# Pairing a minibinder with a β-strand of a CadC family regulator

An exposed β-strand poses a particular chemical problem. Its backbone offers hydrogen bonds that water already satisfies, so a binder must replace that water in the right register while also accommodating the side chains on both faces of the sheet. The target here was a CadC family transcriptional regulator from Enterobacterales, possibly a single domain of it, and the binder was a 94-residue minibinder. All structures and binding effects came from computer models, and none was measured.

Target sequence: MTQNPRKLDHHLYGYCIGDNLEFRISPALLVNTLTGISIRLRPTMARLLSYILNHSDERMIEDEKIMRDVFENYGLKCNKQRLWQAINSLKKTLAKCGFSRFIIYRVNNNGFLISNVRIGMLLCYALNSSHLEMFETAKPEKHDQQI

Starting binder: MEDKHYFRVDINESPKELNKKIADAVEDLKAVIKESGSDAELNYVLVRYPGAPPSEVREDSEEVLPQVLEFGITGEISEELLEKIEEIIEKLAQ

Computed backbone of the complex, before any changes:
Amino acid sequence: MTQNPRKLDHHLYGYCIGDNLEFRISPALLVNTLTGISIRLRPTMARLLSYILNHSDERMIEDEKIMRDVFENYGLKCNKQRLWQAINSLKKTLAKCGFSRFIIYRVNNNGFLISNVRIGMLLCYALNSSHLEMFETAKPEKHDQQI
Amino acid sequence: MEDKHYFRVDINESPKELNKKIADAVEDLKAVIKESGSDAELNYVLVRYPGAPPSEVREDSEEVLPQVLEFGITGEISEELLEKIEEIIEKLAQ
């Protein structure tokens, strides 16, 4: 009656981008798992990347939806030219992290398509939020350097 | 000083059944850590769905998908405890 199997809550932690790239949402961190290169993303770029990855199985990610959901809903002005600049900046950031493959394609002057890559999901079962925060906020240092 | 340990296993399971398997594994891991007297703690389980689009990874889905699980444990782990932890985690792949 009261002995139900335990259910652990989970949340979206990030995305796999191809074989060697992970995007982690909080803190917003792009990690190349082959080389160890990591880059922190500013909030707007993190939202942009999250949005396009979450819609990566759509045939077209509409400009107007990106401008609304990534920019305007957060108090930022955006037009198509500004969106194009943001997408180009995102491509450069991916390349800095070792991912130079062309995966974001313009569609009909109205949107974007994600192709030429497999996108996966990262889910986290945090057993104690304070323990998860300890892992997330600790800078990885060599084990013996903290002594 | 904080020792950090990561254990990984590849499995194939539906998201729905995976929740049950993880819950059971977490209880088993907590039990063997407690029995060992170690100060080790199980902090998280990370699930990677390396090719499943967002629409396929719904919590109540019964579709079997490949996953890679990672268990994060902090603290000192003896060789005896390590073997017990590995046995529990490897059982998930069955």

The binder's strand 2 initially paired with the target strand around M121–Y125. Its helix 1 lay against target R6, L8 and Y125, its strand 1 touched target F135, and the loop after strand 2 reached target N54 and D57. Each design was made from the running best and compared with it. Below, target residues are always labelled as such, and all others belong to the binder.

## The binder's strands and helix 1

As a result of Y6→H and Y49→W, much predicted affinity was lost. Y6, on strand 1, had rested against target F135, whereas the smaller, more polar histidine found no lasting partner. On strand 2, W49 kept the tyrosine's backbone bonding to target M121 and its packing with target M121 and L123. The lost aromatic contact was the visible suspect, although tryptophan's bulk could also have mattered.

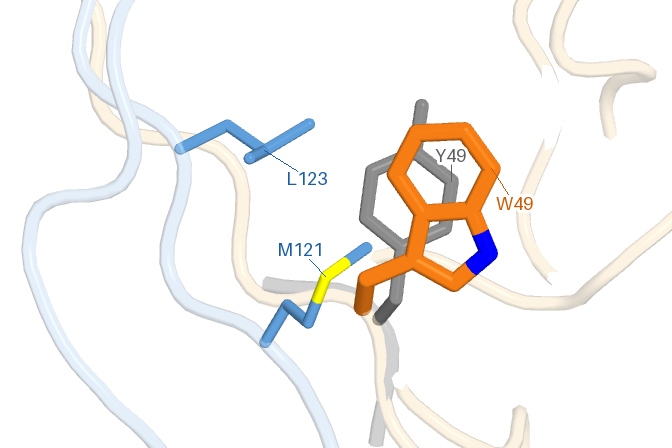
Y49→W beside target M121 and L123, with the old side chain gray, the new one orange and target residues blue. The close-ups each come from a single predicted structure, whose polar contacts are dashed; only those that persist from model to model count as bonds in the text.

For E27→K with R48→Y, the predicted call was worse. E27, on helix 1, had formed a salt bridge with target R6, which a like-charged lysine could not replace. On strand 2, Y48 lay against target C16, G120 and L122 but gave up the arginine's salt bridge with target E22. The extra packing apparently did not repay the lost charge pairs.

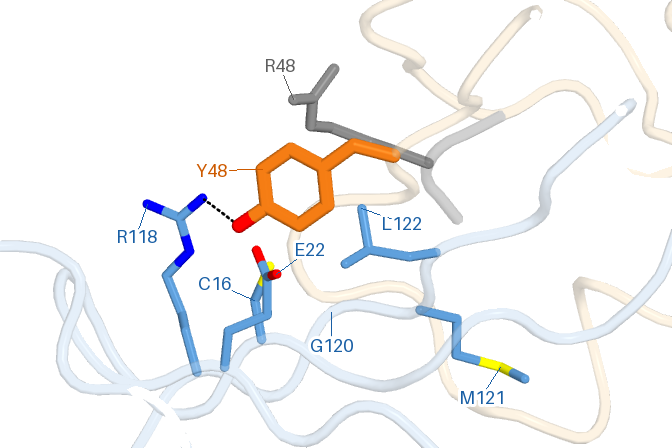
R48→Y among target C16, E22, R118, G120, M121 and L122.

The next design combined I22→K and E59→K, and the computed verdict was strongly destabilizing for binding. No reliable bound arrangement emerged, so only the old contacts offered clues. I22 had packed from helix 1 against target Y125, and the loop residue E59 had paired with target K7. The lysines plausibly put a charge into a hydrophobic contact and turned an attraction into repulsion.

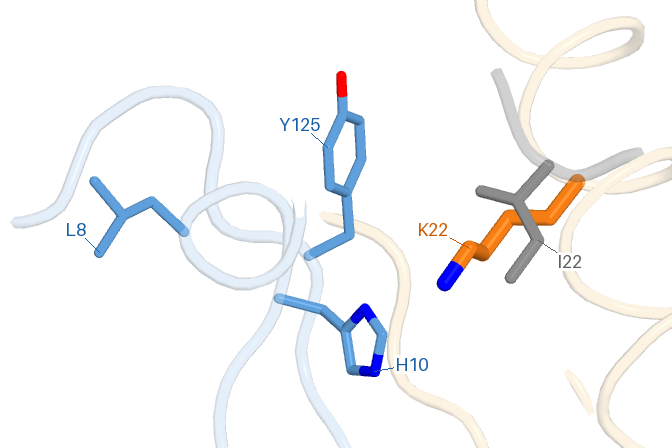
I22→K near target L8, H10 and Y125.

Y6→R and V45→I made the binder, by prediction, tighter than the running best. R6 still touched target F135, but added a hydrogen bond to its backbone and salt bridges with target E141 and D144. The backbone of strand 1 now paired with the target's C-terminal tail at H143 and Q145, while F7 met target Q145 and I147. I45 kept the valine's contacts with target Y125. Engaging the tail seemed the likeliest source of the gain, though neither substitution was tested alone. Both were carried forward.

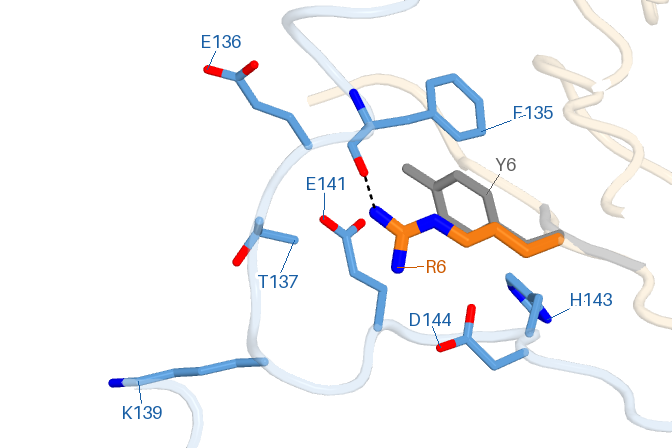
Y6→R near target F135, E141, H143 and D144, with the old binder laid onto the new pose.

## Strand 2 and the loop that follows it

Introduced together, L46→A and Y49→F gave a predicted affinity that was badly compromised. L46 had fitted against target Y13 and C124, but alanine only grazed target L123 and C124. F49 retained the tyrosine's contacts despite lacking its hydroxyl. Shortening residue 46 probably left hydrophobic surface uncovered, and K4 also lost its hold on target M134 and F135.

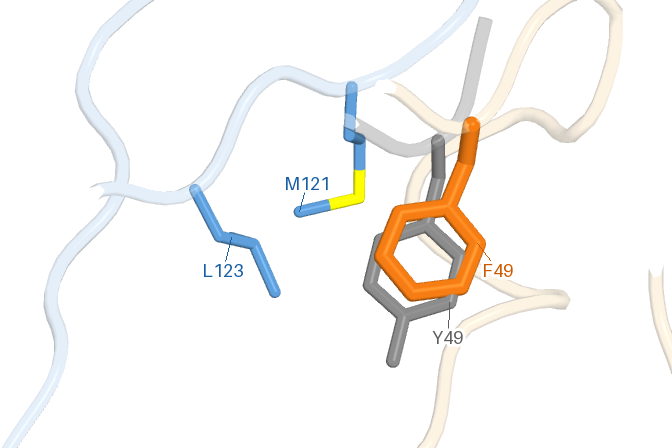
Y49→F beside target M121 and L123.

With G51→K and E59→D, predicted affinity was lost. Where the loop glycine had made little contact, K51 touched target D57, I119 and M121 and hydrogen-bonded to the backbone of target N54 and I119. The shorter D59 lost the glutamate's contact with target H10. That loss, or the removal of glycine's backbone freedom, may have outweighed the additions. More contacts need not mean a better interface.

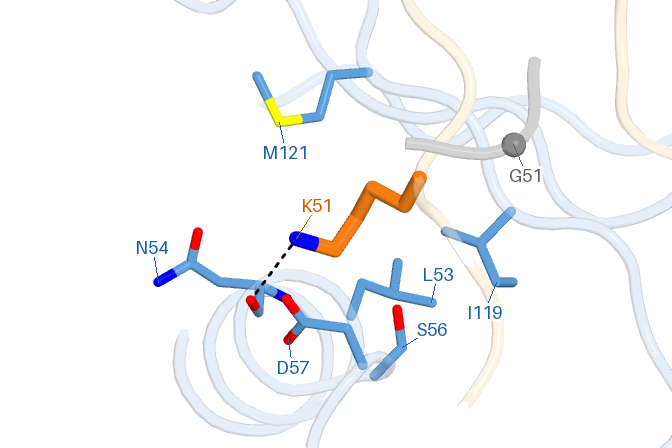
G51→K near target N54, D57, I119 and M121, with the old binder laid onto the new pose.

On P54→S with V57→F, the model's call was worse. P54 had nestled against target N54 and M121, while serine merely brushed target N54. F57 kept the valine's contact with target M121 and added target L123. Losing proline's nonpolar ring and rigidity may have loosened the loop. Farther away, R6 lost its salt bridge with target D144.

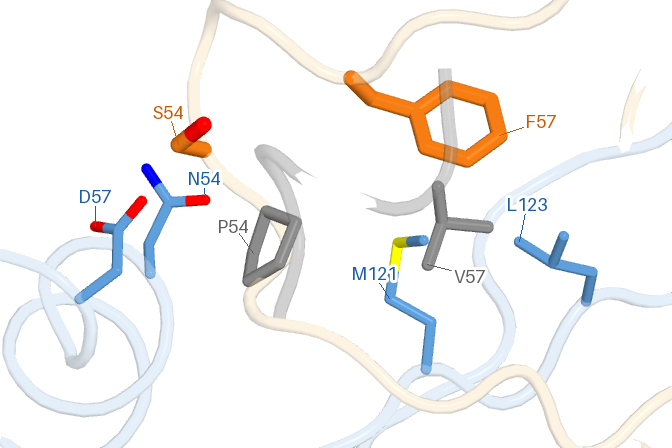
P54→S and V57→F near target N54, D57, M121 and L123, with the old binder laid onto the new pose.

Y44→M and E86→N received a computed verdict of neutral for binding and were not kept. Y44, on strand 2, had touched target L132 and F135, and the flexible methionine spread across target C124, H131, M134 and F135. On helix 2, N86 gave up the glutamate's contact with target I147. The patch around residue 44 appeared to accept a nonpolar chain in place of a ring.

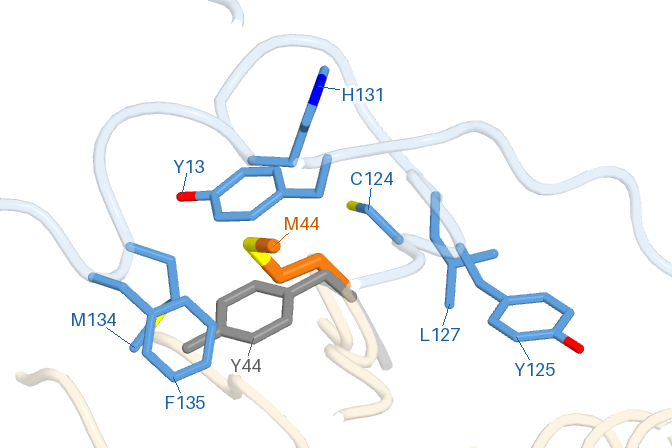
Y44→M near target C124, H131, M134 and F135.

K30→A with L46→E was expected to make a far looser binder than the running best. K30, on helix 1, had only skimmed target L127, and alanine made no lasting contact. E46 hydrogen-bonded to target Y13 and still lay against it, but lost target C124. The cost of stripping water from a carboxylate at this hydrophobic site probably exceeded what the bond returned.

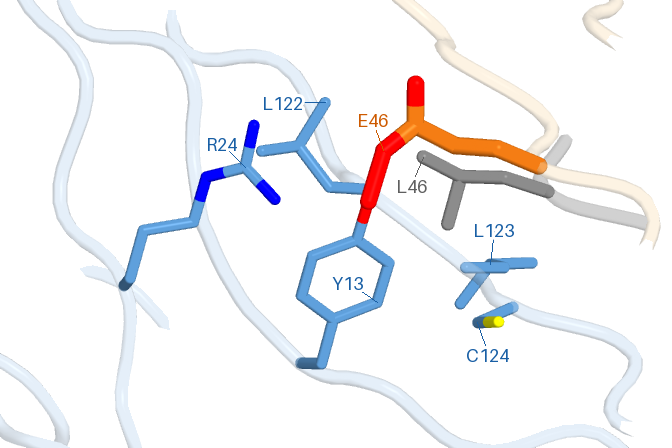
L46→E among target Y13, R24, L122, L123 and C124.

Once L46→F and P50→L were introduced, predicted affinity was conserved, and the running best stayed. F46 kept target Y13 and C124 and reached target L122 and L132 as well. L50 formed a backbone hydrogen bond with target R118, which proline had hardly touched. Together with the alanine and glutamate designs, this suggested that position 46 needed hydrophobic bulk, with no evident reward for exceeding leucine.

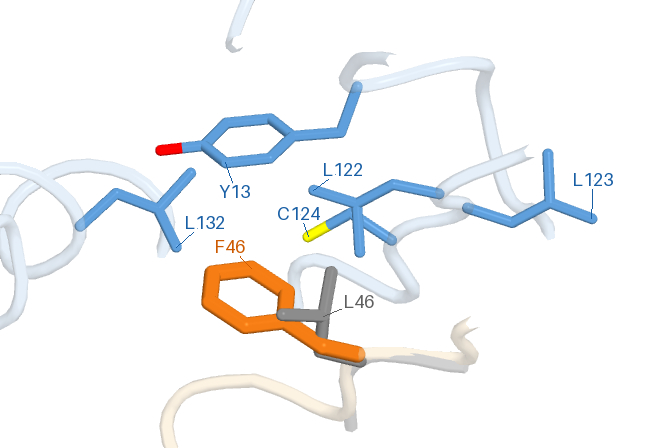
L46→F among target Y13, L122, L123, C124 and L132.

As a result of L42→Y and N43→H, at the start of strand 2, modelled affinity fell. Y42 traded the leucine's packing against target L127 for a hydrogen bond to the backbone of target Y125. H43 still bonded to target H131, but the backbone pairing that N43 had made with target L127 and N128 disappeared. This end of the shared sheet seemed to have frayed.

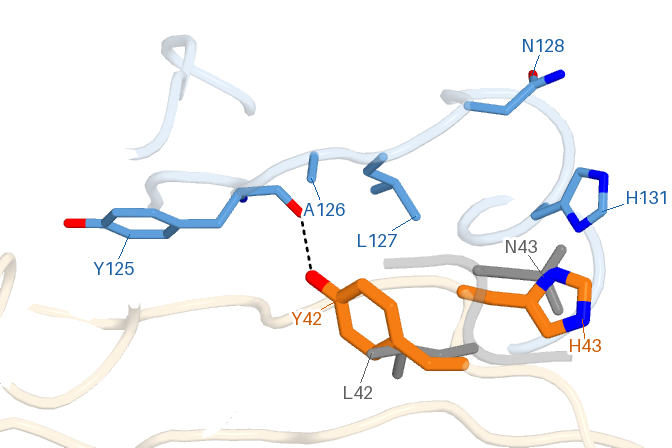
N43→H and L42→Y beside target Y125, A126, L127, N128 and H131.

## The helices and the edges of the shared sheet

For N19→H with E86→K, the predicted call was better. N19, on helix 1, had sat at the fringe of the interface, whereas histidine lay against target L8 and Y125 and hydrogen-bonded to the latter. K86 kept the contact with target I147 and added packing and a hydrogen bond with target Q145. V9 also reached target I147, although R6 lost its salt bridge with target E141. Both new side chains combined nonpolar surface with hydrogen bonding, so either could have helped. This design became the running best.

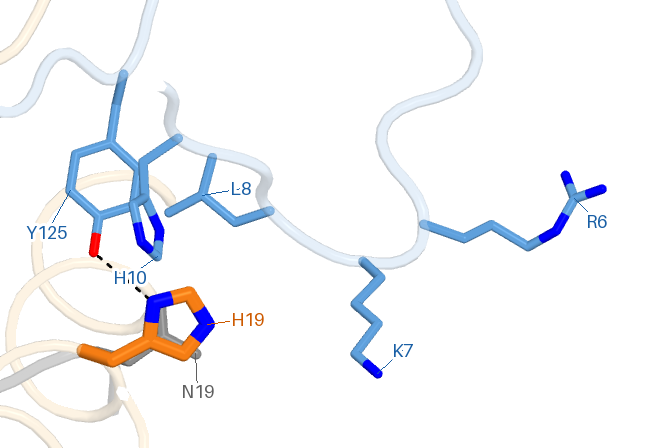
N19→H near target R6, K7, L8, H10 and Y125.

The reversion R6→Y, paired with N43→D, was judged neutral for predicted binding and was not adopted. Y6 lacked the arginine's contacts with target F135 and D144, yet its backbone paired with target H143 and Q145. D43, close in shape to asparagine, preserved the backbone pairing with target L127 and N128 and the bond to target H131. Backbone pairing with the tail may therefore have mattered more by now than arginine's charge.

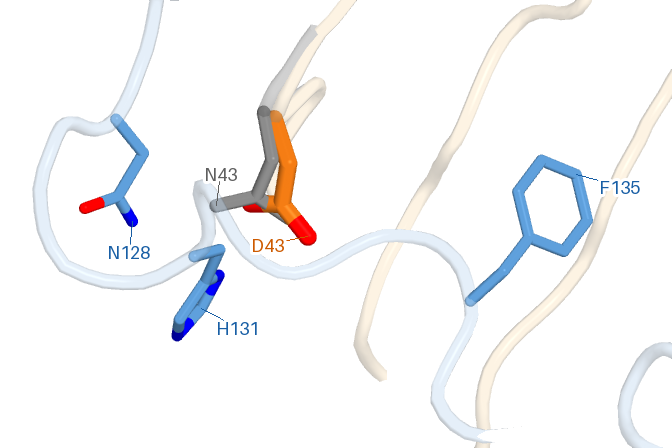
N43→D near target N128, H131 and F135.

A23→E and L82→E likely left the binder neither tighter nor looser in the model, and the running best stood. Both helical positions had been marginal contacts. E23 now touched target L8 and bonded to its backbone, and E82 bonded to target Q145. Hydrogen bonds at a rim compete with water and may have earned little, while V9 and K86 lost some packing with the tail.

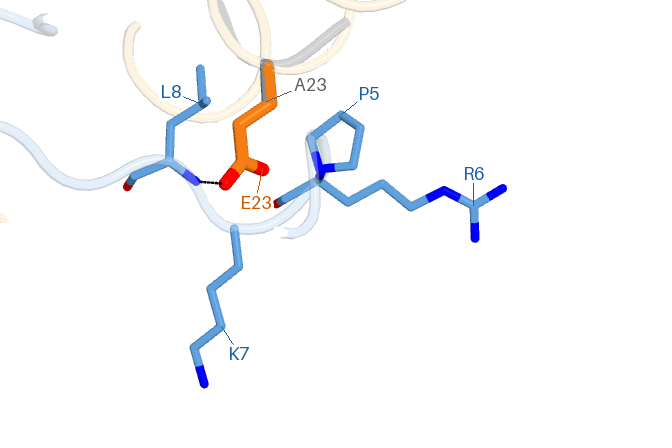
A23→E beside target P5, R6, K7 and L8.

Introduced into the binder, I22→L and P54→F gave a predicted affinity that was compromised. L22 met target Y125 just as isoleucine had. F54 kept target M121 but lost target N54, and V9 slipped from target I147. Both replacements of P54 had now appeared in poorer designs, consistent with a role for proline's shape, though the altered branching at residue 22 could also have contributed.

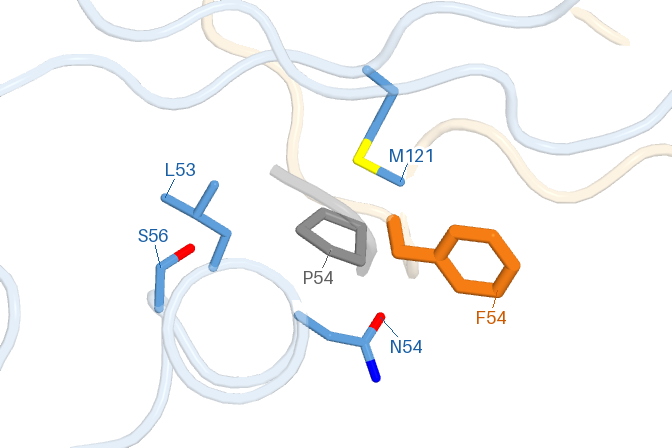
P54→F near target L53, N54, S56 and M121.

With K30→W and E41→H, predicted affinity was neither gained nor lost, so neither was kept. W30 reached target Q3 and P5, beyond the lysine's glancing contact with target L127, and D24 gained a salt bridge with target R6. H41 dropped the glutamate's hydrogen bond to target N128. These peripheral changes either cancelled or mattered little.

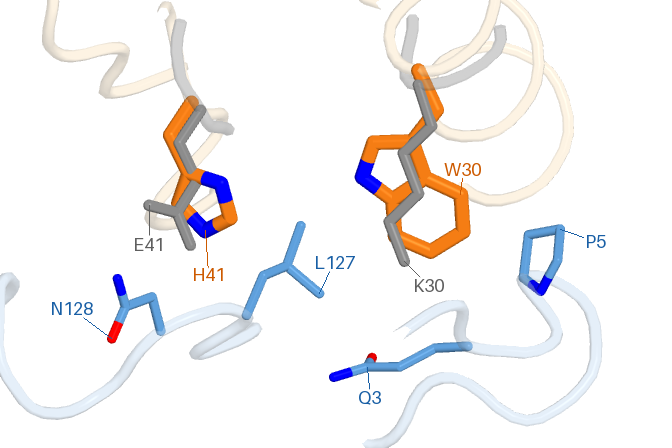
K30→W and E41→H near target Q3, P5, L127 and N128.

For I45→V with A52→S, the computed call was no difference, and the running best remained. Valine kept the same backbone bonding and packing with target Y125, as suits another β-branched residue in a strand. S52, like alanine, stayed at the margin of target I119, G120 and M121. The reversion hinted that isoleucine had supplied little of the earlier gain.

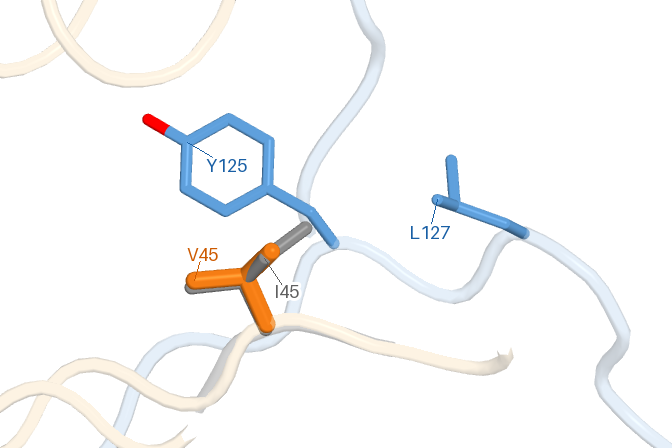
I45→V beside target Y125 and L127.

## What the target wants from a binder

The best design overall carried Y6→R, N19→H, V45→I and E86→K. It was predicted to bind better than the starting binder, with a confidently modelled interface.

Final binder: MEDKHRFRVDINESPKELHKKIADAVEDLKAVIKESGSDAELNYILVRYPGAPPSEVREDSEEVLPQVLEFGITGEISEELLEKIKEIIEKLAQ

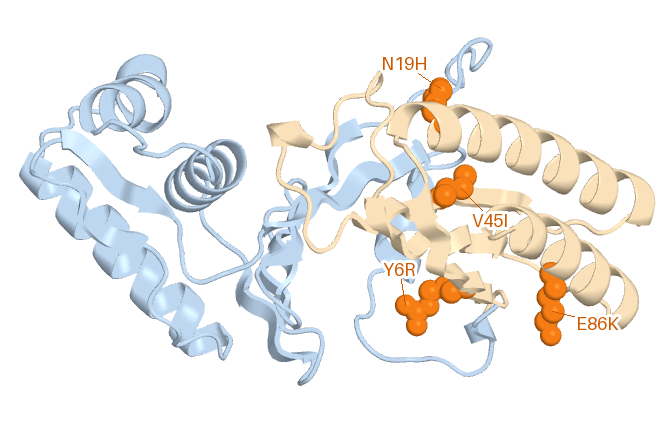
The whole final complex, with the target pale blue, the binder pale orange and side chains that differ from the start as orange spheres.

Since substitutions came in pairs, preferences at single positions remained inferences. The predictions favored unbroken backbone pairing from binder residues 43 to 49 along target M121–N128, supplemented by pairing between strand 1 and the target's tail. Along strand 2, they favored leucine at 42, asparagine or aspartate at 43, tyrosine or methionine at 44, valine or isoleucine at 45, and leucine or phenylalanine at 46. Arginine at 48, facing target E22, and tyrosine at 49 were best left in place.

Around that core, the predictions favored I22 and H19 against target Y125, K86 beside target Q145 and I147, arginine or tyrosine at 6, and a loop retaining G51, P54 and E59. They disfavored a small or charged residue at 46, lysine at 22, enlarged side chains that disturbed the start of strand 2, and charge reversals opposite the target's basic N-terminal residues. Extra contacts at the rim often brought no predicted benefit, and did not rescue designs that had given up core packing or backbone pairing.